# Fitting a helical minibinder to a Thermus heavy-metal-associated domain

The starting design was a 93-residue helical minibinder that lay with its second and third helices against a heavy-metal-associated domain-containing protein from Thermus.

Target sequence: MNRVLIGIRGEPTPEGMERILKALRDLEGTSQVQATGPAQVLVEYDPQVLTVMDLLRTIREQGFLAGML

Starting binder sequence: SEEAEELIEEALDDLASNGGLSPEELEKFRTILEEVVVKLPSMSIEELLEMVEEFVEIYFWFKGLDDEEEYEELLESLEDFVYRLRDIEEEEQ

The two are predicted to dock like this:
Amino acid sequence: MNRVLIGIRGEPTPEGMERILKALRDLEGTSQVQATGPAQVLVEYDPQVLTVMDLLRTIREQGFLAGML
Amino acid sequence: SEEAEELIEEALDDLASNGGLSPEELEKFRTILEEVVVKLPSMSIEELLEMVEEFVEIYFWFKGLDDEEEYEELLESLEDFVYRLRDIEEEEQ
């Protein structure tokens, strides 16, 4: 398992954060997804299934810009 | 494999020298290097090159960096890693 801390540009609304968390949790290969701040998410994932770029693209698809912290 | 791990460390040394990356920044690049190794058997060389280019683009954009020379140096280091890693895989076949 890999673990990555992701920052989200801007501060998403609580509804926006919920969409991000749901989208990440719905991916095959994530095991833990939690908001660690108003614009931060901690993700544990299987590197055999997902890359960090898969996570960042998923967040972008929800309308948010993200990067590794 | 031990050869892939050695190649990762060489790539990180290159990134530190050419890109001026801090140890903290190097760990972010280590993540993508390790993921390239994992994905090598299942992704084409073109897909791997695109992935590393996208990573550098997002890294620059997210940090607000705009030095095109540094961008090209970091990208070149990652592209060299992808090519060298493929050469090792071909030898192990």

The binder's helix 2 ran from the target's Met68 and Leu69, past Val52 and Tyr45, to the loop spanning Gln48 to Thr51. Helix 3 covered the target's helical Met53 and Arg57, then reached Leu65 and the strands carrying Gly7, Ala66 and Gly67.

All structures and outcomes here are model-based predictions, untested by experiment. Each variant added mutations to the working design, the best binder up to that point, and was compared with it.

## Helix 2 and the end of helix 3

Applied to the starting design, T31V and W61E were predicted to favor binding strongly. On helix 2, Val31 touched the target's Val52 and Met68 as threonine had, but offered these nonpolar neighbors a methyl group in place of a hydroxyl. On helix 3, Glu61 kept tryptophan's contact with the target's Leu65 and added a salt bridge to its Arg60. This variant alone could not apportion the credit, and both mutations entered the working design.

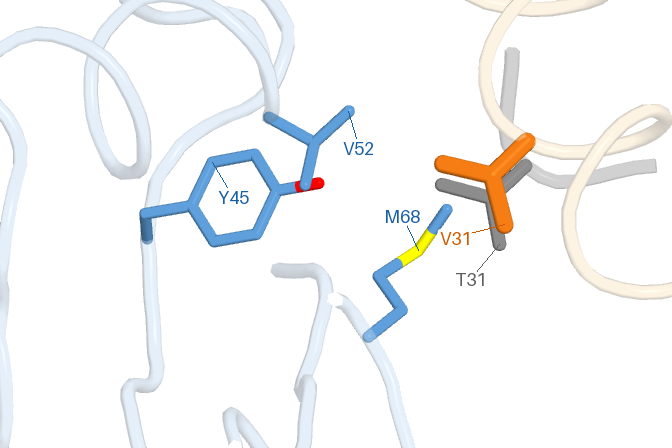
T31V beside the target's Tyr45, Val52 and Met68, with the old side chain in gray, the new one in orange and target residues in blue. Throughout, dashed lines are the polar contacts of just the one model drawn; the text counts only contacts that most of the models share.

After E24K and S42K, the modelled interface was plausibly as stable as before. Position 24 of helix 2 had no lasting contact with the target as either residue. Lys42, in a binder loop, gained hydrogen bonds to the side chain and backbone of the target's Gln48. Such bonds may be worth little where water competes for them, and neither mutation was kept.

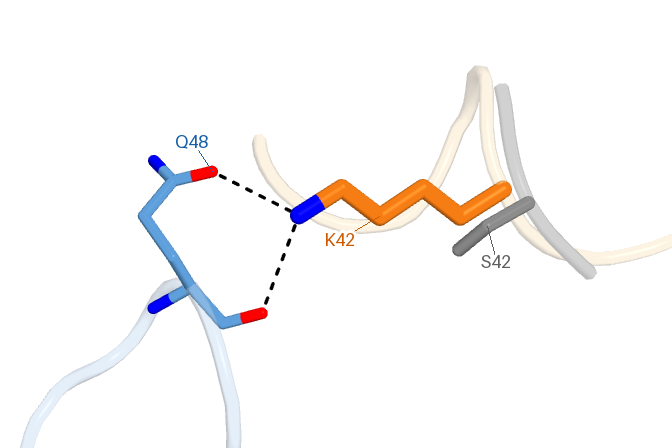
S42K beside the target's Gln48.

The binding prediction for V38W and K39Y was a large loss. Trp38 met the target's Gln48, as valine had. Tyr39 stayed against the target's Thr51 and extended lysine's hydrogen bonding along the loop backbone, from Pro47 through Leu50. Those contacts do not explain the loss, though adjacent aromatic rings may be hard to accommodate against this loop.

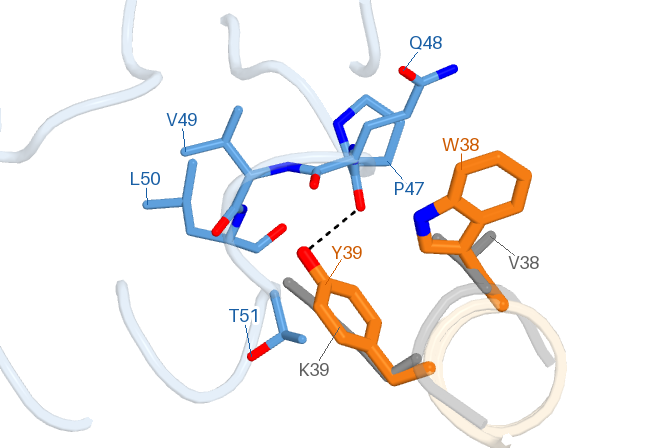
K39Y and V38W beside the target's loop from Pro47 to Thr51.

Together, E54S and F62E were predicted to weaken binding greatly. The binder's Glu54 had rested on the target's Met53 and paired with Arg57, whereas serine only grazed Met53. Phe62 had covered the target's Gly7, Arg9, Ala66, Gly67 and Leu69, but glutamate retained only the backbone hydrogen bond to Arg9. Glycines leave a flat surface that suits a ring, so lost coverage and the lost salt bridge could both have mattered, despite a new contact between the binder's Ile58 and the target's Arg60.

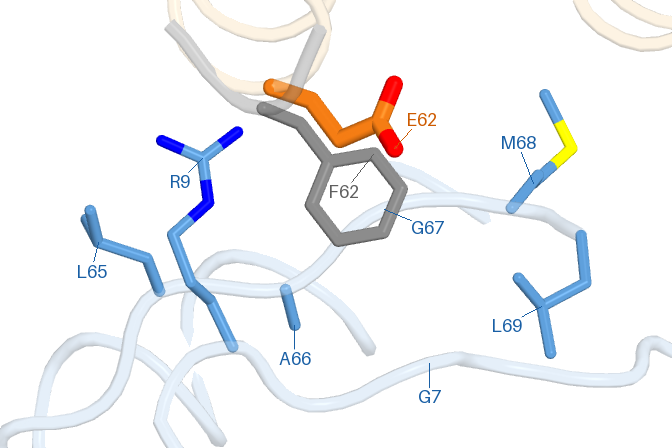
F62E beside the target's Gly7, Arg9 and Leu65 through Leu69.

With E61I and F62Y, the computed interface was plausibly less stable. Ile61 still touched the target's Leu65 but could not pair with Arg60. Tyr62 preserved most of phenylalanine's contacts, exchanging the target's Leu69 for Leu65. Its hydroxyl found no hydrogen-bond partner on the target, a possible cost that could not be separated from the change at 61.

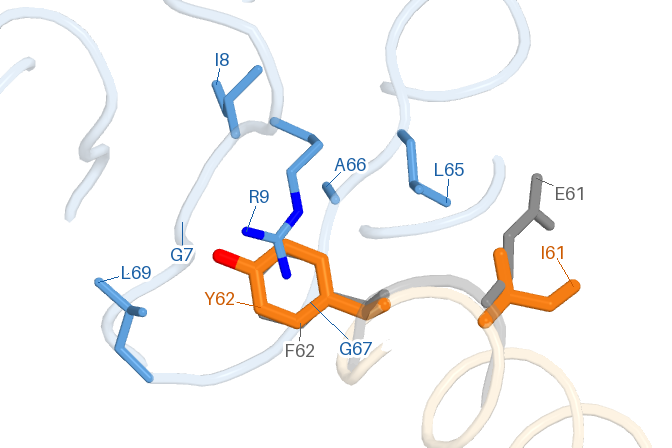
F62Y and E61I beside the target's Gly7, Arg9, Leu65, Ala66, Gly67 and Leu69.

## Around the target's Thr51 and Met53

For E35M and M51S, the predicted result was a loss. The binder's Glu35 had hydrogen-bonded to the target's Tyr45 and the backbone of Val52. Methionine gave up those bonds and lay against Thr51 and Met53 instead. Those same target residues had supported the binder's Met51, whose serine replacement hardly reached Met53. The binder's Ile32 picked up the target's Met68, but Lys39 lost its bond to the Val49 backbone.

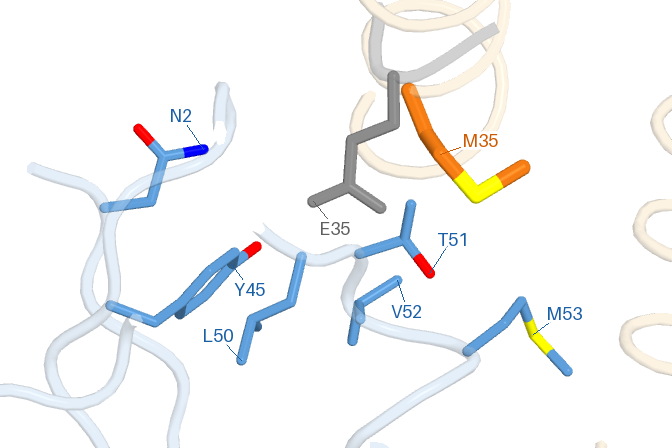
E35M beside the target's Tyr45, Thr51, Val52 and Met53.

Applied to the working design, E35L and M51N were expected to disfavor binding strongly. Leu35 likewise replaced glutamate's hydrogen bonds with contacts to the target's Thr51 and Met53. Asn51 left that patch and hydrogen-bonded to the target's Arg57, apparently a poor exchange. Helix 2 also loosened at the target's loop, where Val38 lost Gln48 and Lys39 lost the Val49 backbone.

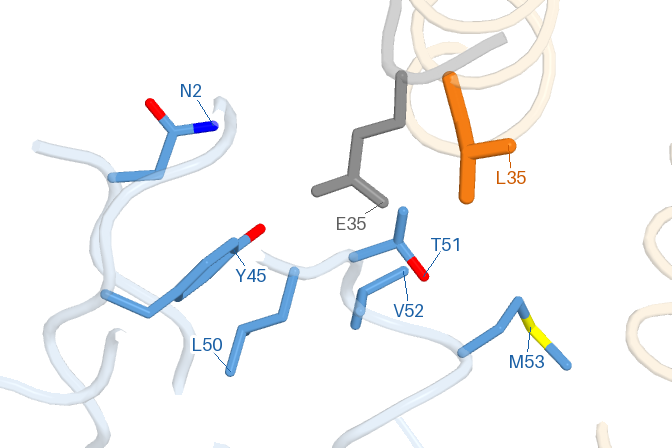
E35L beside the target's Tyr45, Thr51, Val52 and Met53.

The predicted interface after F55Y and I58W was much less stable. Tyr55 kept phenylalanine's contacts with the target's Met53 and Met68. Trp58 retained isoleucine's contacts with the target's Met53 and Leu56, reached Ala66 and Gly67, and hydrogen-bonded to the Ala66 backbone. Elsewhere, however, the binder's Val31, Met51 and Phe62 lost the target's Val52, Met53 and Gly7, respectively. Extra bulk in the middle may have pried the surrounding contacts apart.

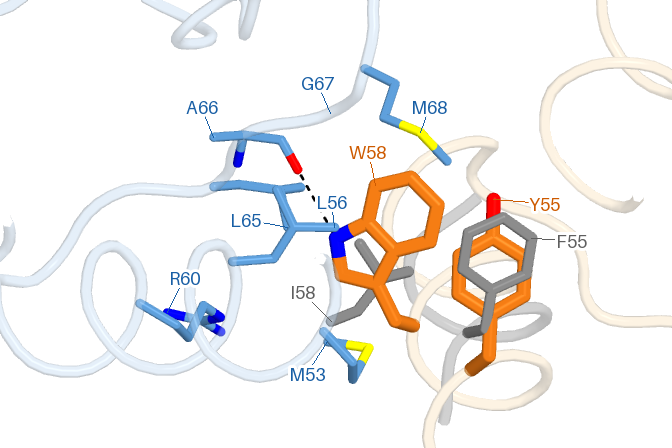
I58W and F55Y beside the target's Met53, Leu56, Ala66, Gly67 and Met68.

The binding prediction for E35L with I58M was essentially no change. Leu35 again gave up glutamate's hydrogen bonds and touched only the target's Thr51. Met58 kept the target's Met53 and Leu56 and added Arg60. Other contacts shuffled, with the binder's Glu61 gaining a backbone hydrogen bond to the target's Arg9 while Val31 and Val38 lost Val52 and Gln48. Gains may have offset losses, so Glu35 was replaceable in at least this setting. Neither mutation was kept.

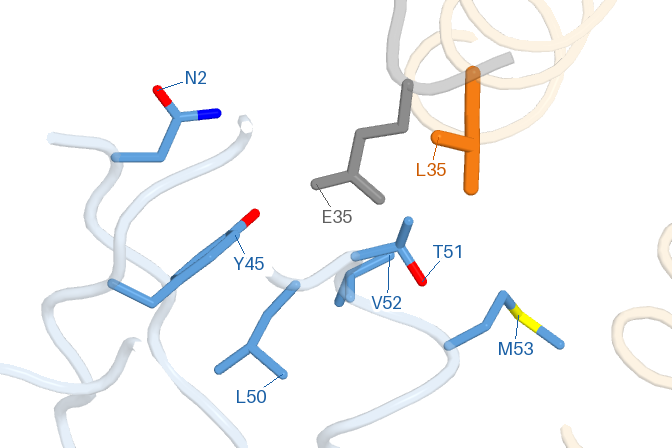
E35L, from the variant with I58M, beside the target's Tyr45, Thr51, Val52 and Met53.

## Across to the target's Arg57 and Arg60

V31T and E61A were predicted to be about neutral for binding. Thr31 kept the target's Met68 but lost Val52, while Ala61 kept Leu65 without the Arg60 salt bridge. This variant differed from the starting design only in having alanine for Trp61, yet it matched the working design. The first gain therefore probably owed more to removing tryptophan than to adding valine or a salt bridge. Val31 and Glu61 stayed in the working design.

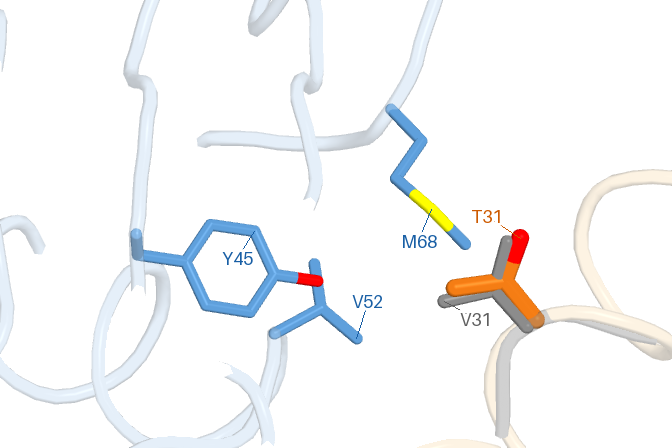
V31T beside the target's Tyr45, Val52 and Met68.

Following E35Q and E54H, the modelled interface was plausibly less stable. Gln35 reproduced glutamate's contacts, including the hydrogen bonds to the target's Tyr45 and Val52 backbone. His54 remained against the target's Met53 but lost the salt bridge to Arg57. That bridge was the visible casualty, although removing the charge at 35 may also have contributed.

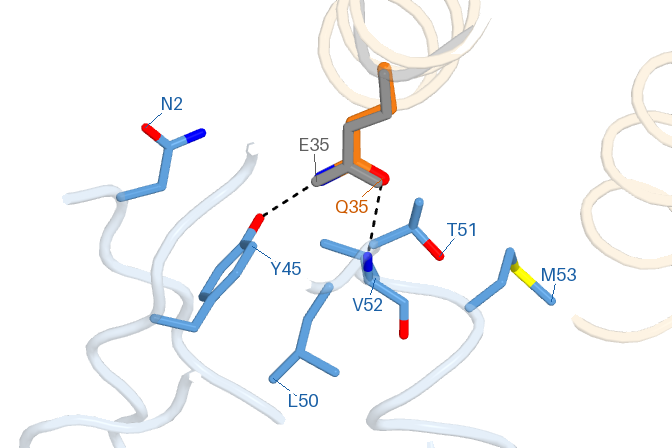
E35Q beside the target's Tyr45, Thr51, Val52 and Met53.

The predicted verdict on K39M and I58N was a gain. Met39 traded lysine's hydrogen bonds to the target's loop backbone for close contact with Val49, Leu50 and Thr51. Asn58 made the opposite trade, leaving the target's Met53 and Leu56 to hydrogen-bond with Arg60 and the Ala66 backbone. A flexible nonpolar chain plausibly suited the loop, while a compact amide could satisfy polar groups without crowding. Their separate contributions were unresolved, and both were carried forward.

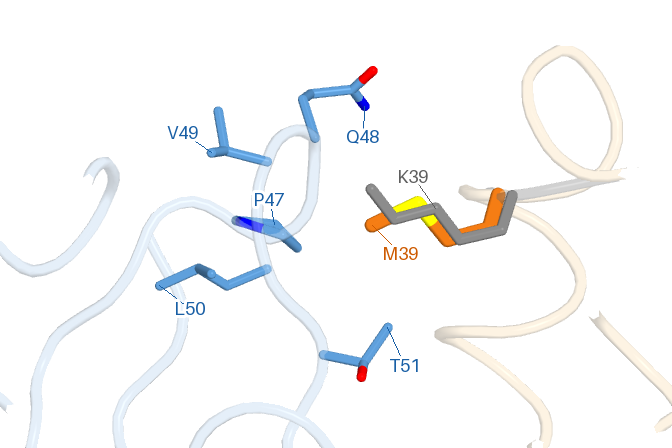
K39M beside the target's loop from Pro47 to Thr51.

Added to this new working design, M51D and R84K were predicted to disfavor binding. Position 84, on helix 4, made no lasting target contact before or after. Asp51 gained a salt bridge to the target's Arg57, but gave up methionine's contacts with Thr51 and Met53 and came near the target's like-charged Asp54. The binder's Val31 also lost the target's Val52. As with serine and asparagine, a short polar residue seemed a poor substitute for Met51.

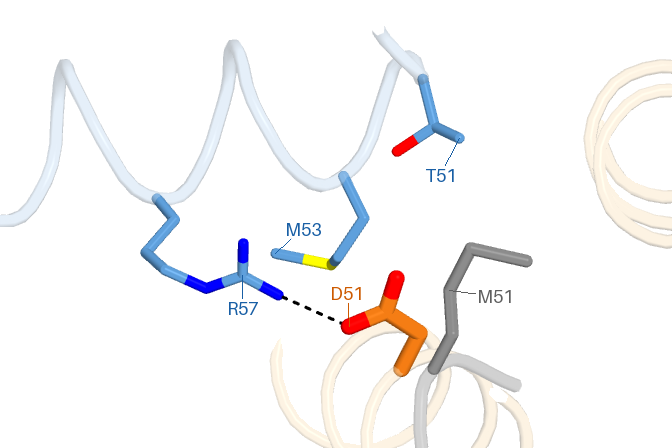
M51D beside the target's Thr51, Met53 and Arg57.

## The edges and middle of the footprint

After M39W and F62L, the predicted interface was far less stable. The binder could not be placed reliably, so the new contacts are unknown. Met39 had lain along the target's Val49 to Thr51, and Phe62 had covered the patch around Gly7 and Gly67. Adding bulk at one end while removing a flat ring from the other may have unsettled both.

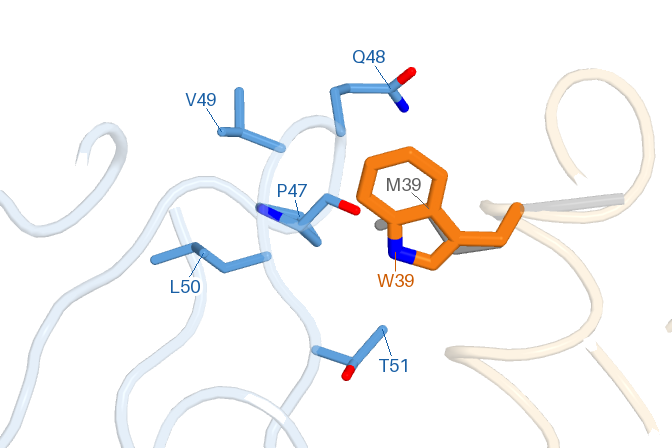
M39W laid onto the earlier design's pose, beside the target's Pro47 through Thr51.

The binding prediction for E35D and E61R was a large loss. The binder shifted, and Asp35 merely brushed the target's Arg60, having lost glutamate's contacts with Tyr45, Thr51 and Val52. Arg61 held neither Leu65 nor any other target residue. Aspartate may have been too short for the old hydrogen bonds, and arginine may have been repelled by the target's Arg60.

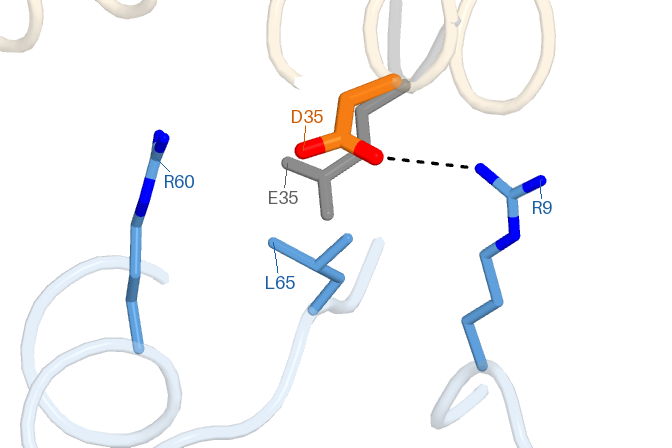
E35D with the old binder laid onto the new pose, showing the target's Arg9, Arg60 and Leu65.

K28V and E35L were expected to weaken binding greatly. Here too, no dependable arrangement of the complex emerged. The binder's Lys28 had lain along the target's Met68 and Leu69 and hydrogen-bonded to the Met68 backbone, a bond valine's side chain cannot make. Leu35 had been tolerated alongside Met58, so helix 2 may have suffered from losing its hydrogen bonds at 28 and 35 together.

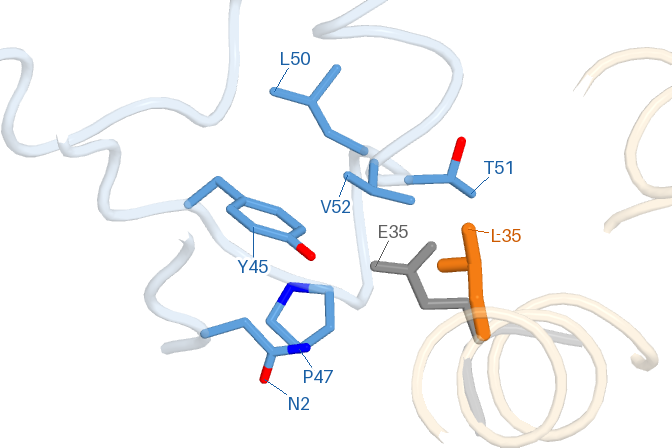
E35L laid onto the earlier design's pose, beside the target's Tyr45, Thr51 and Val52.

With E54L and N58L, the computed interface was much less stable. Leu54 kept the target's Met53 but lost the Arg57 salt bridge. Leu58 touched the target's Leu56 and Arg60 without asparagine's hydrogen bonds. The binder's Ile32 gained the target's Met53 while Val31 lost Val52. Nonpolar residues had been workable at 58 before, so the loss may reflect leaving both target arginines without these polar partners.

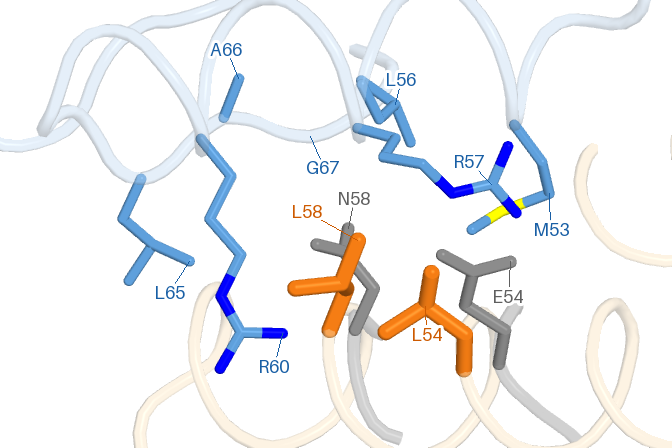
N58L and E54L beside the target's Met53, Leu56, Arg57, Arg60 and Ala66.

For V31S and V38S, the predicted outcome was a loss. Ser31 lost the target's Val52 and scarcely reached Met68. Ser38 exchanged valine's snug contact with the target's Gln48 for hydrogen bonds to Gln48 and the Pro47 backbone. Those bonds apparently did not repay the lost nonpolar surface.

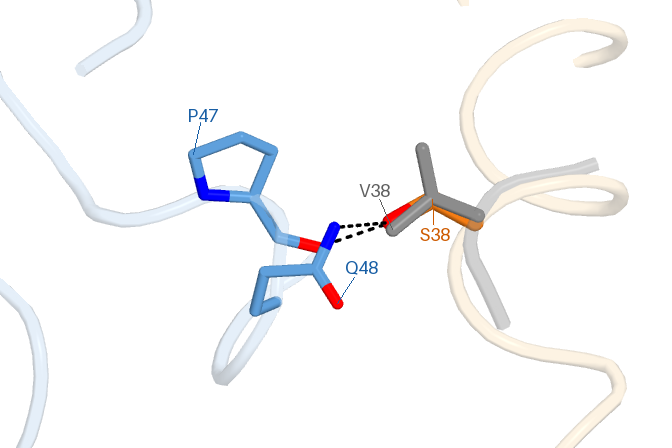
V38S beside the target's Pro47 and Gln48.

## The whole interface

The best design overall carried T31V, K39M, I58N and W61E. Its interface was modelled confidently, and it was predicted to bind far better than the starting design.

Final binder sequence: SEEAEELIEEALDDLASNGGLSPEELEKFRVILEEVVVMLPSMSIEELLEMVEEFVENYFEFKGLDDEEEYEELLESLEDFVYRLRDIEEEEQ

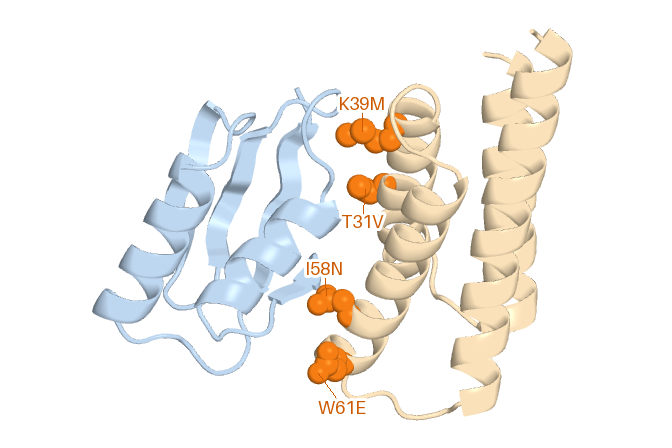
The final complex, with the target in pale blue, the binder in pale orange and side chains that differ from the start as orange spheres.

Because mutations came in pairs, most preferences at single positions are inferences. For the binder's nonpolar contacts, the predictions favor Met51 and Phe55 around the target's Met53, Phe62 over the Gly7 and Gly67 patch, and Val38 and Met39 along the Gln48 to Thr51 loop. Valine or threonine suits position 31, beside the target's Met68.

For polar contacts, they favor the binder's Lys28 at the target's Met68 backbone, Glu35 at Tyr45 and the Val52 backbone, Glu54 at Arg57, and Asn58 between Arg60 and the Ala66 backbone. Position 35 showed some latitude, as did 61, where either glutamate or alanine served.

The predictions argue against tryptophan at binder position 61 and, less directly, against arginine there, large aromatics at 38, 39 or 58, short polar residues at 51, and replacing Glu54 or Phe62. New hydrogen bonds alone were no guarantee of a predicted gain, especially when existing close contacts were given up to make them.